# Mutations in a minibinder against carbonic anhydrase

The starting design was a 70-residue minibinder whose four helices and connecting loops lay against a largely loop-built surface of carbonic anhydrase.

Target sequence: MKKLKYLSVLTTLVSSIALADEAGEWSYDKELGPAHWAQLNSKYASCSGLNQSPINIDKTIKSELEPLKFDYKDQATVKDIVNLGHTVQVNFEAGAKLIVDGKTFNLKQFHLHTPSENLIKGKQYPLEMHMVHVSDDGELAVIGVMFDEGKSNISLAKVMADFPRKSGDVKVPQSKIIASDFLITKQAYYRFNGSLTTPPCTEGVRWLVMKDIQQASKEQIKAFSDSIGHSNSRPVQKIGARPILE

Starting design: MEKKEREERAEAFIEALKKQYGPRASGYEALFERIKGMDSEELKNWLKENLSEELFESVKSVLEKKGLKL

A model of the two together, with the target as the first chain:
């Protein structure tokens, strides 16, 4: 009785999953690559939008940007570290907060790209971290942190200590990873309106790319690159009529 | 150019930024005073240096609709 119920549900679910898998598939290469994302699935139509990320941060307007305000409570607990196949993502319980435009955004996760997706004055960095924040009303703010090759990064080493090496792997870190360890207290950043850089490419994202360039060792960058087996950078998108503030 | 026209141009530019970023993204006062202090050639050169081509055309269009010269 239970097994037959599960087979009926699984057969229906497998049929739905098969349609969703066909409709939800994307990659960084060839027919499923970035140039085709908008046509792969009606849910990915935003990938052909006018406010897409990443960009080359080039022509900017000097302004007096409001300093980023971090709530430095160490209440953000890492839930897990997941290898999604296209990136490695550190998921957080509620705690770490960012204040932008007088609005509170809660840190949900950060994930990695190699090489960097955003460029600064035409320069692509070997590693970029995206710290994804969500407000209570569902608005998105993403902090971009660039890493150049150099000294081993102590904060990144805590992530790497329990690193998921293969697609589908999930780790619960034994080391305490504190969200503020990755947040630079200097307030210098570039700001633009953009999108998520993977499907569904949702627009309306506040992008905050830190001017301070961190360092990561060659071994740390390679460990991430090896865990996904390929580069995971969407090509730069047209800036269009978007001002870039700094 | 008259001081009033420079002020109206600067106001229009700042309002366009506020429309995209809201009133709290930046302290717009210093940028407003800088823009207001520019003659037409200075402003045109500054816009070309600091804006994408598409944004420059958008700003020009907004000013023209308000009867303001760039």

All structures and changes in binding described here were predicted, and none was measured.

Binder Tyr21, in helix 1, rested against target Arg191, Phe192, Pro243 and Leu245 and hydrogen-bonded to the backbones of Arg191 and Pro243. Binder Leu17, Gln20 and Leu55 also gathered around that proline, while binder Leu31, Trp46 and Leu51 covered target Ile61. The loop after helix 1 followed target Ser63 to Glu66, and the start of helix 4 met target Gly240 and Ala241. Each candidate was made from, and compared with, the best design so far, termed the parent.

## p.Arg24Asn, p.Glu49Met, p.Ser52Leu and p.Glu54Leu

These four mutations scored far below the parent, and no reliable pose emerged. They shortened the loop residue beside target Asp101 and made three polar positions hydrophobic. Binder Ser52 had hydrogen-bonded to the backbone of target Gly240, which a leucine side chain cannot do, but its share of the loss was not isolated.

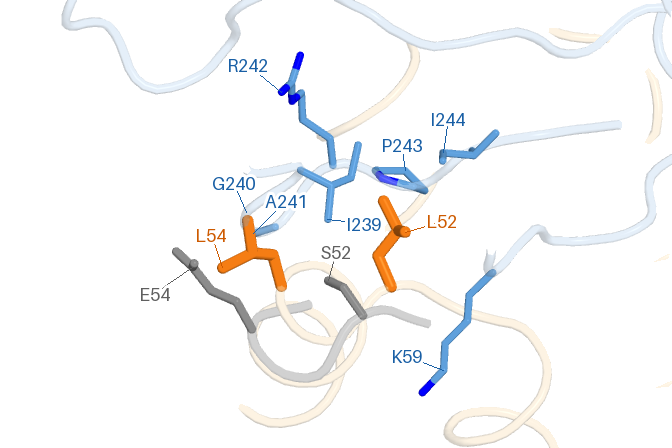
Mutations p.Ser52Leu and p.Glu54Leu are overlaid on the earlier pose near target Gly240 and Ala241, with old side chains gray, new ones orange and target residues blue. Each close-up shows one of several predicted models, with close polar atoms joined by dashes; the text goes by what most predictions agree on, which may be fewer bonds.

## p.Arg24Lys

The p.Arg24Lys candidate ranked better and became the parent. Lysine kept the positive charge in this loop and lay against target Asp101, as arginine had. Its slimmer tip may have suited the site, although the unchanged contact did not explain the gain.

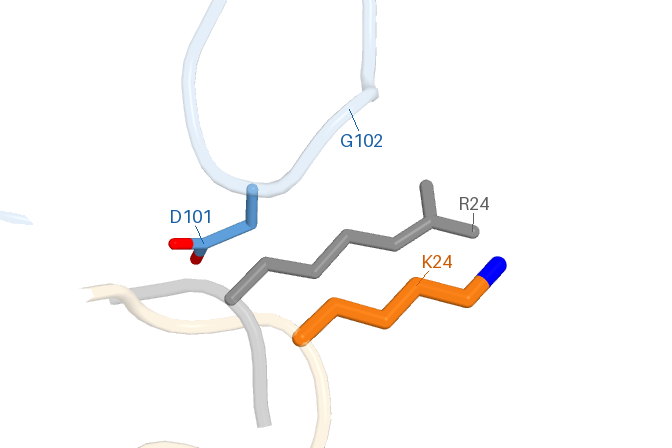
Mutation p.Arg24Lys is shown beside target Asp101 and Gly102.

## p.Tyr21Leu, p.Lys24Asn, p.Gly27Asn and p.Glu54Trp

This combination ranked far worse and could not be placed on the target with confidence. Leucine lacked the ring and hydroxyl of binder Tyr21, and asparagine removed the charge beside target Asp101. Replacing a flexible loop glycine or adding bulk near target Gly240 may also have contributed.

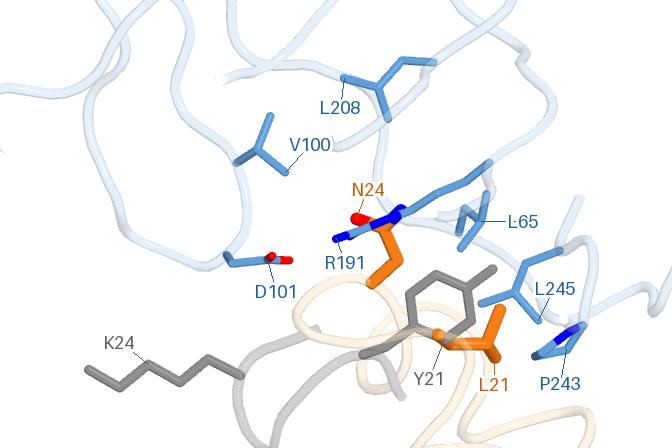
Mutations p.Tyr21Leu and p.Lys24Asn are overlaid on the earlier pose near target Asp101, Arg191 and Pro243.

## p.Lys24Tyr

On its own, p.Lys24Tyr scored far below the parent. There was no dependable pose in which to examine the tyrosine. Since both arginine and lysine had been accommodated beside target Asp101, the site probably preferred a flexible, positive side chain to a neutral ring.

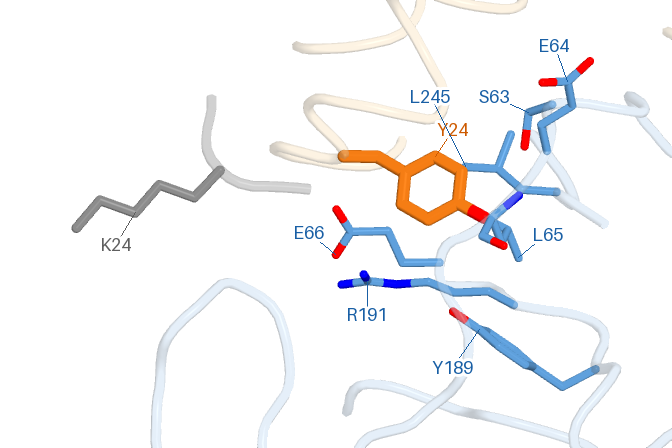
Mutation p.Lys24Tyr is overlaid on the earlier pose near target Leu65, Tyr189 and Arg191.

## p.Glu7Lys, p.Tyr21Leu, p.Leu55Ala and p.Val62Ala

Together these mutations ranked far worse. The binder shifted, and its Leu21 met target Asn51 and Arg242 instead of the tyrosine's partners. In helix 4, Ala55 still reached target Ala241 but no longer Pro243, so shrinking two side chains around that proline plausibly unseated the binder. Binder positions 7 and 62 had no persistent contact before or after.

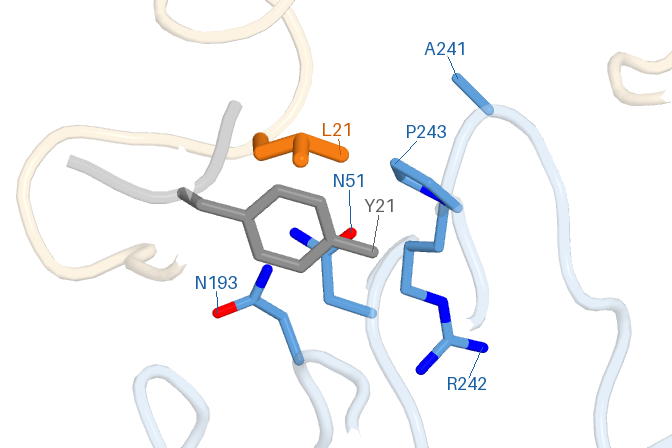
Mutation p.Tyr21Leu is shown near target Asn51 and Arg242, with the old binder superimposed on the new pose.

## p.Tyr21Asn, p.Lys48Ile, p.Asn50Leu and p.Glu54Asn

The resulting candidate scored far below the parent, and its placement was uncertain. Asparagine at binder position 21 could form hydrogen bonds but lacked tyrosine's reach and broad face. The other mutations altered residues that had met target Lys59, Thr60, Gly240 and Ala241, leaving several possible causes.

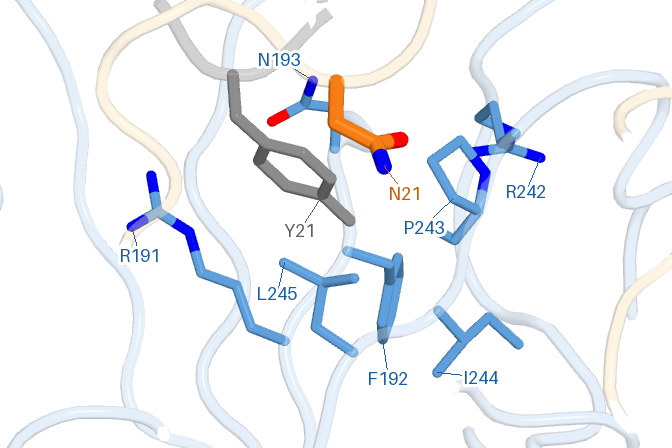
Mutation p.Tyr21Asn is overlaid on the earlier pose among target Arg191, Phe192 and Pro243.

## p.Asn50Thr

With p.Asn50Thr the design ranked about level with the parent, which was retained. Asparagine in helix 3 had rested on target Thr60, whereas threonine only grazed target Lys59, Thr60 and Ile61. The original contact therefore seemed to contribute little.

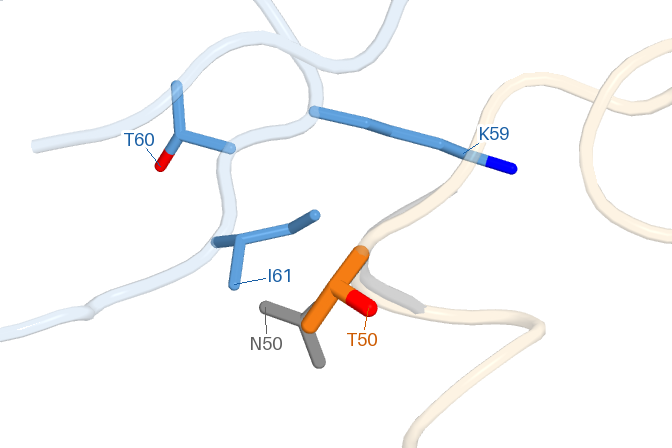
Mutation p.Asn50Thr is shown beside target Lys59, Thr60 and Ile61.

## p.Ala30Val

Mutation p.Ala30Val scored far below the parent. Alanine in helix 2 had fitted against target Glu64, but valine merely brushed Ser63. Binder Gln20 also lost a hydrogen bond to target Ala241, and binder Tyr21 its contact with target Asn193. The branched side chain may have been too bulky for so close an approach.

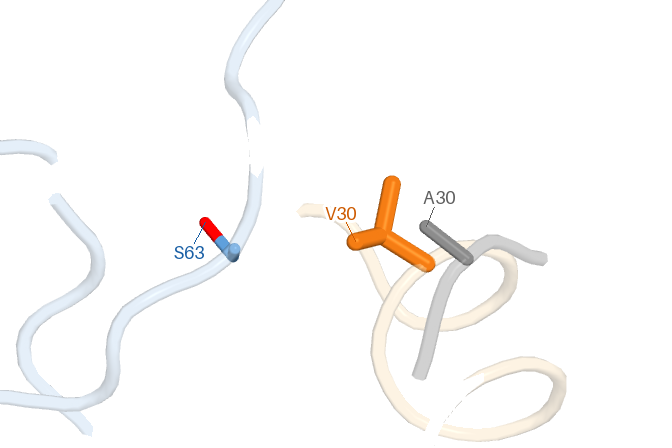
Mutation p.Ala30Val is shown by target Ser63, with the old binder superimposed on the new pose.

## p.Tyr21Pro

The p.Tyr21Pro candidate ranked far worse. Proline made a backbone hydrogen bond to target Asn193 but reproduced none of the tyrosine's packing, nor its bonds to target Arg191 and Pro243. This supported an anchoring role for the tyrosine, although proline could also have distorted helix 1.

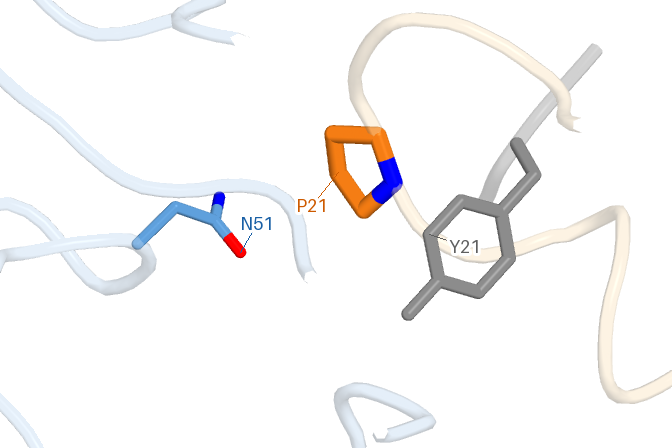
Mutation p.Tyr21Pro is shown with target Asn51, the old binder being superimposed on the new pose.

## p.Gln20Tyr, p.Tyr21Ser, p.Lys48Tyr and p.Glu54Gln

This set scored far below the parent. Binder Ser21 scarcely reached target Asn193 and Pro243, while binder Tyr20 lay on target Ala241 without the glutamine's hydrogen bonds. Binder positions 48 and 54 kept their contacts, which pointed to helix 1 as the likelier cause. A neighbouring tyrosine apparently could not stand in for Tyr21.

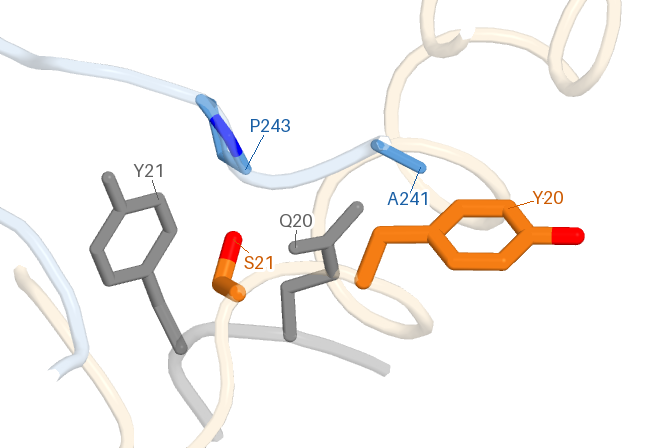
Mutations p.Tyr21Ser and p.Gln20Tyr are shown near target Ala241 and Pro243, with the old binder superimposed on the new pose.

## p.Tyr21Leu, p.Lys24Asp, p.Ala25Ile and p.Leu31Ile

The candidate carrying these mutations ranked worse. In a shifted pose, binder Leu21 lay on target Asn193 and Arg242 without the tyrosine's hydrogen bonds. Binder Asp24 no longer met target Asp101 and sat near target Glu139, a probably repulsive pairing. Binder Ile31 still covered target Ile61, and binder Ile25 found no lasting partner.

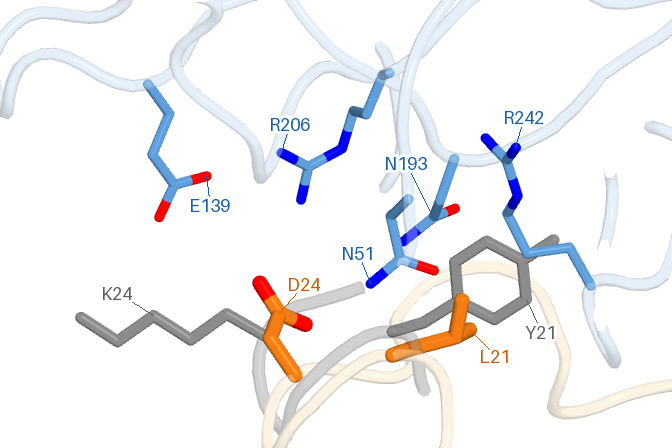
Mutations p.Tyr21Leu and p.Lys24Asp are shown near target Glu139, Asn193 and Arg242, with the old binder superimposed on the new pose.

## p.Ala25Asn

The single mutation p.Ala25Asn scored far below the parent. The loop alanine had lightly touched target Asp101 and Arg191, and asparagine made equally faint contact with target Leu65 and Leu245. These contacts did not account for so large a loss.

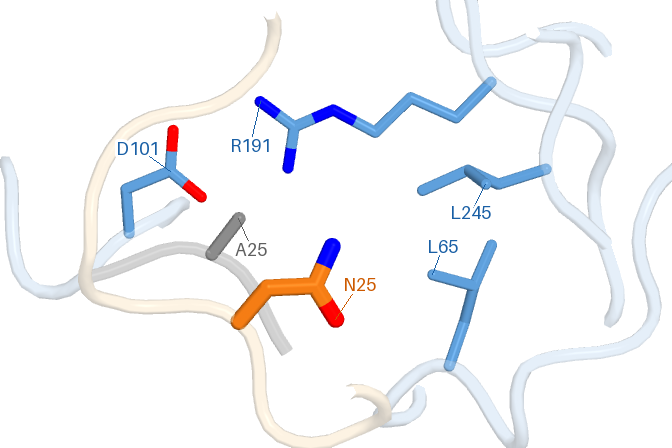
Mutation p.Ala25Asn is shown among target Leu65, Asp101, Arg191 and Leu245.

## p.Gln20Asp, p.Leu31Met, p.Asn50Tyr and p.Leu55Glu

In combination, these mutations ranked far worse. The binder adopted a different pose, with its Tyr50 hydrogen-bonded to the backbones of target Arg242 and Ile244 and its Met31 against target Ile61 and Pro243. Binder positions 20 and 55, now both acidic, had left that proline, perhaps because carboxylates suited its nonpolar ring poorly.

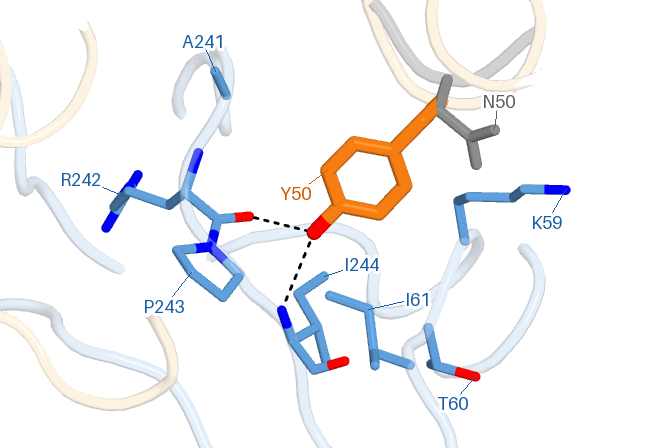
Mutation p.Asn50Tyr is shown near target Lys59, Arg242 and Ile244, with the old binder superimposed on the new pose.

## p.Ser26His

Introducing p.Ser26His gave a candidate that scored far below the parent. Serine had nestled against target Glu66 and hydrogen-bonded to its backbone, whereas histidine only skimmed target Ser63. Binder Lys24 also lost target Asp101, suggesting that the larger ring displaced the loop.

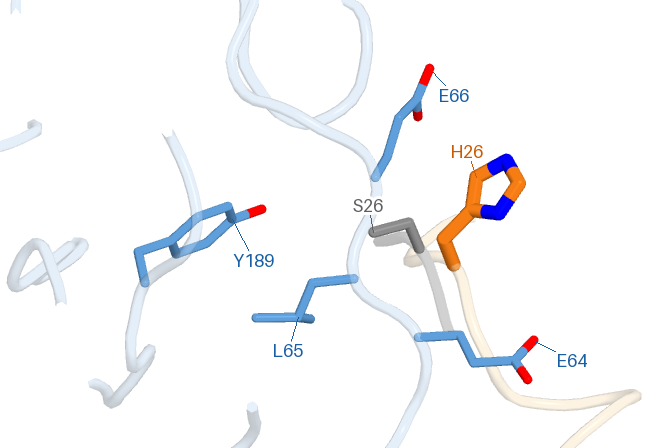
Mutation p.Ser26His is shown near target Glu64, Leu65, Glu66 and Tyr189.

## p.Ala30Ser, p.Leu31Val, p.Phe32Tyr and p.Arg34Gln

These helix 2 mutations scored above the parent and were kept. Binder Ser30 met target Ser63 as well as Glu64, and binder Val31 preserved the contacts with target Ile61 and Ser63. Binder Gln34 retained the hydrogen bond to the backbone of target Lys62 but not arginine's packing, while binder position 32 remained without steady contact. A small polar serine may have suited this loop where valine at position 30 had not, but no mutation could be credited individually.

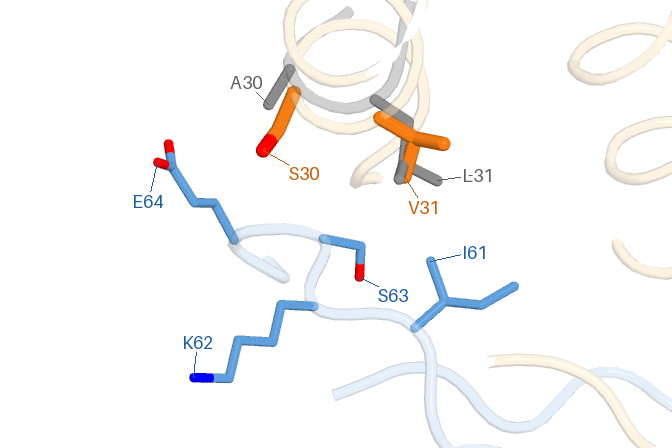
Mutations p.Leu31Val and p.Ala30Ser are shown along target Ile61, Lys62, Ser63 and Glu64.

## The design carrying p.Arg24Lys, p.Ala30Ser, p.Leu31Val, p.Phe32Tyr and p.Arg34Gln

The best design combined these five mutations, ranked far better than the start and had a confidently predicted interface.

Final design: MEKKEREERAEAFIEALKKQYGPKASGYESVYEQIKGMDSEELKNWLKENLSEELFESVKSVLEKKGLKL

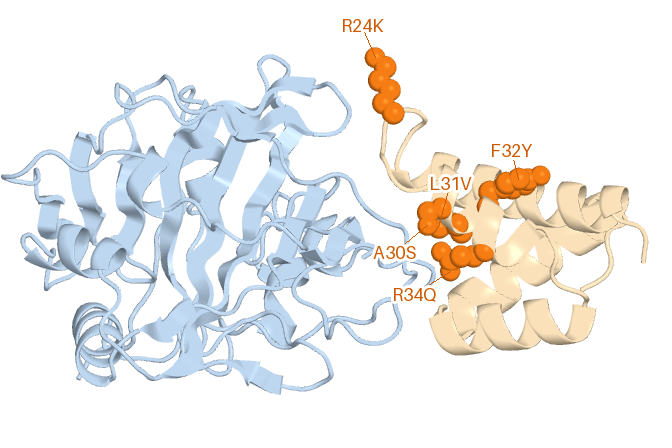
The whole complex is shown with the target pale blue, the binder pale orange and side chains that differ from the start as orange spheres.

The predictions favored a binder that covered target Pro243 and Ile61 while hydrogen-bonding to the nearby backbone. At Pro243 this meant binder Tyr21, offering both a ring and a hydroxyl, supported by Gln20 and the nonpolar Leu17 and Leu55. Every candidate lacking that tyrosine ranked worse, although only proline was tested alone. Target Ile61 was covered by the binder's hydrophobic Phe13, Val31, Trp46 and Leu51.

Elsewhere on the binder, the predictions favored lysine at position 24, beside target Asp101, and small residues at 25, 26 and 30, while position 50 tolerated threonine. They disfavored tyrosine at 24 and the bulkier replacements tried at those three small positions. Less certainly, because the evidence came from combined mutations, they also argued against acidic residues at 20, 24 and 55.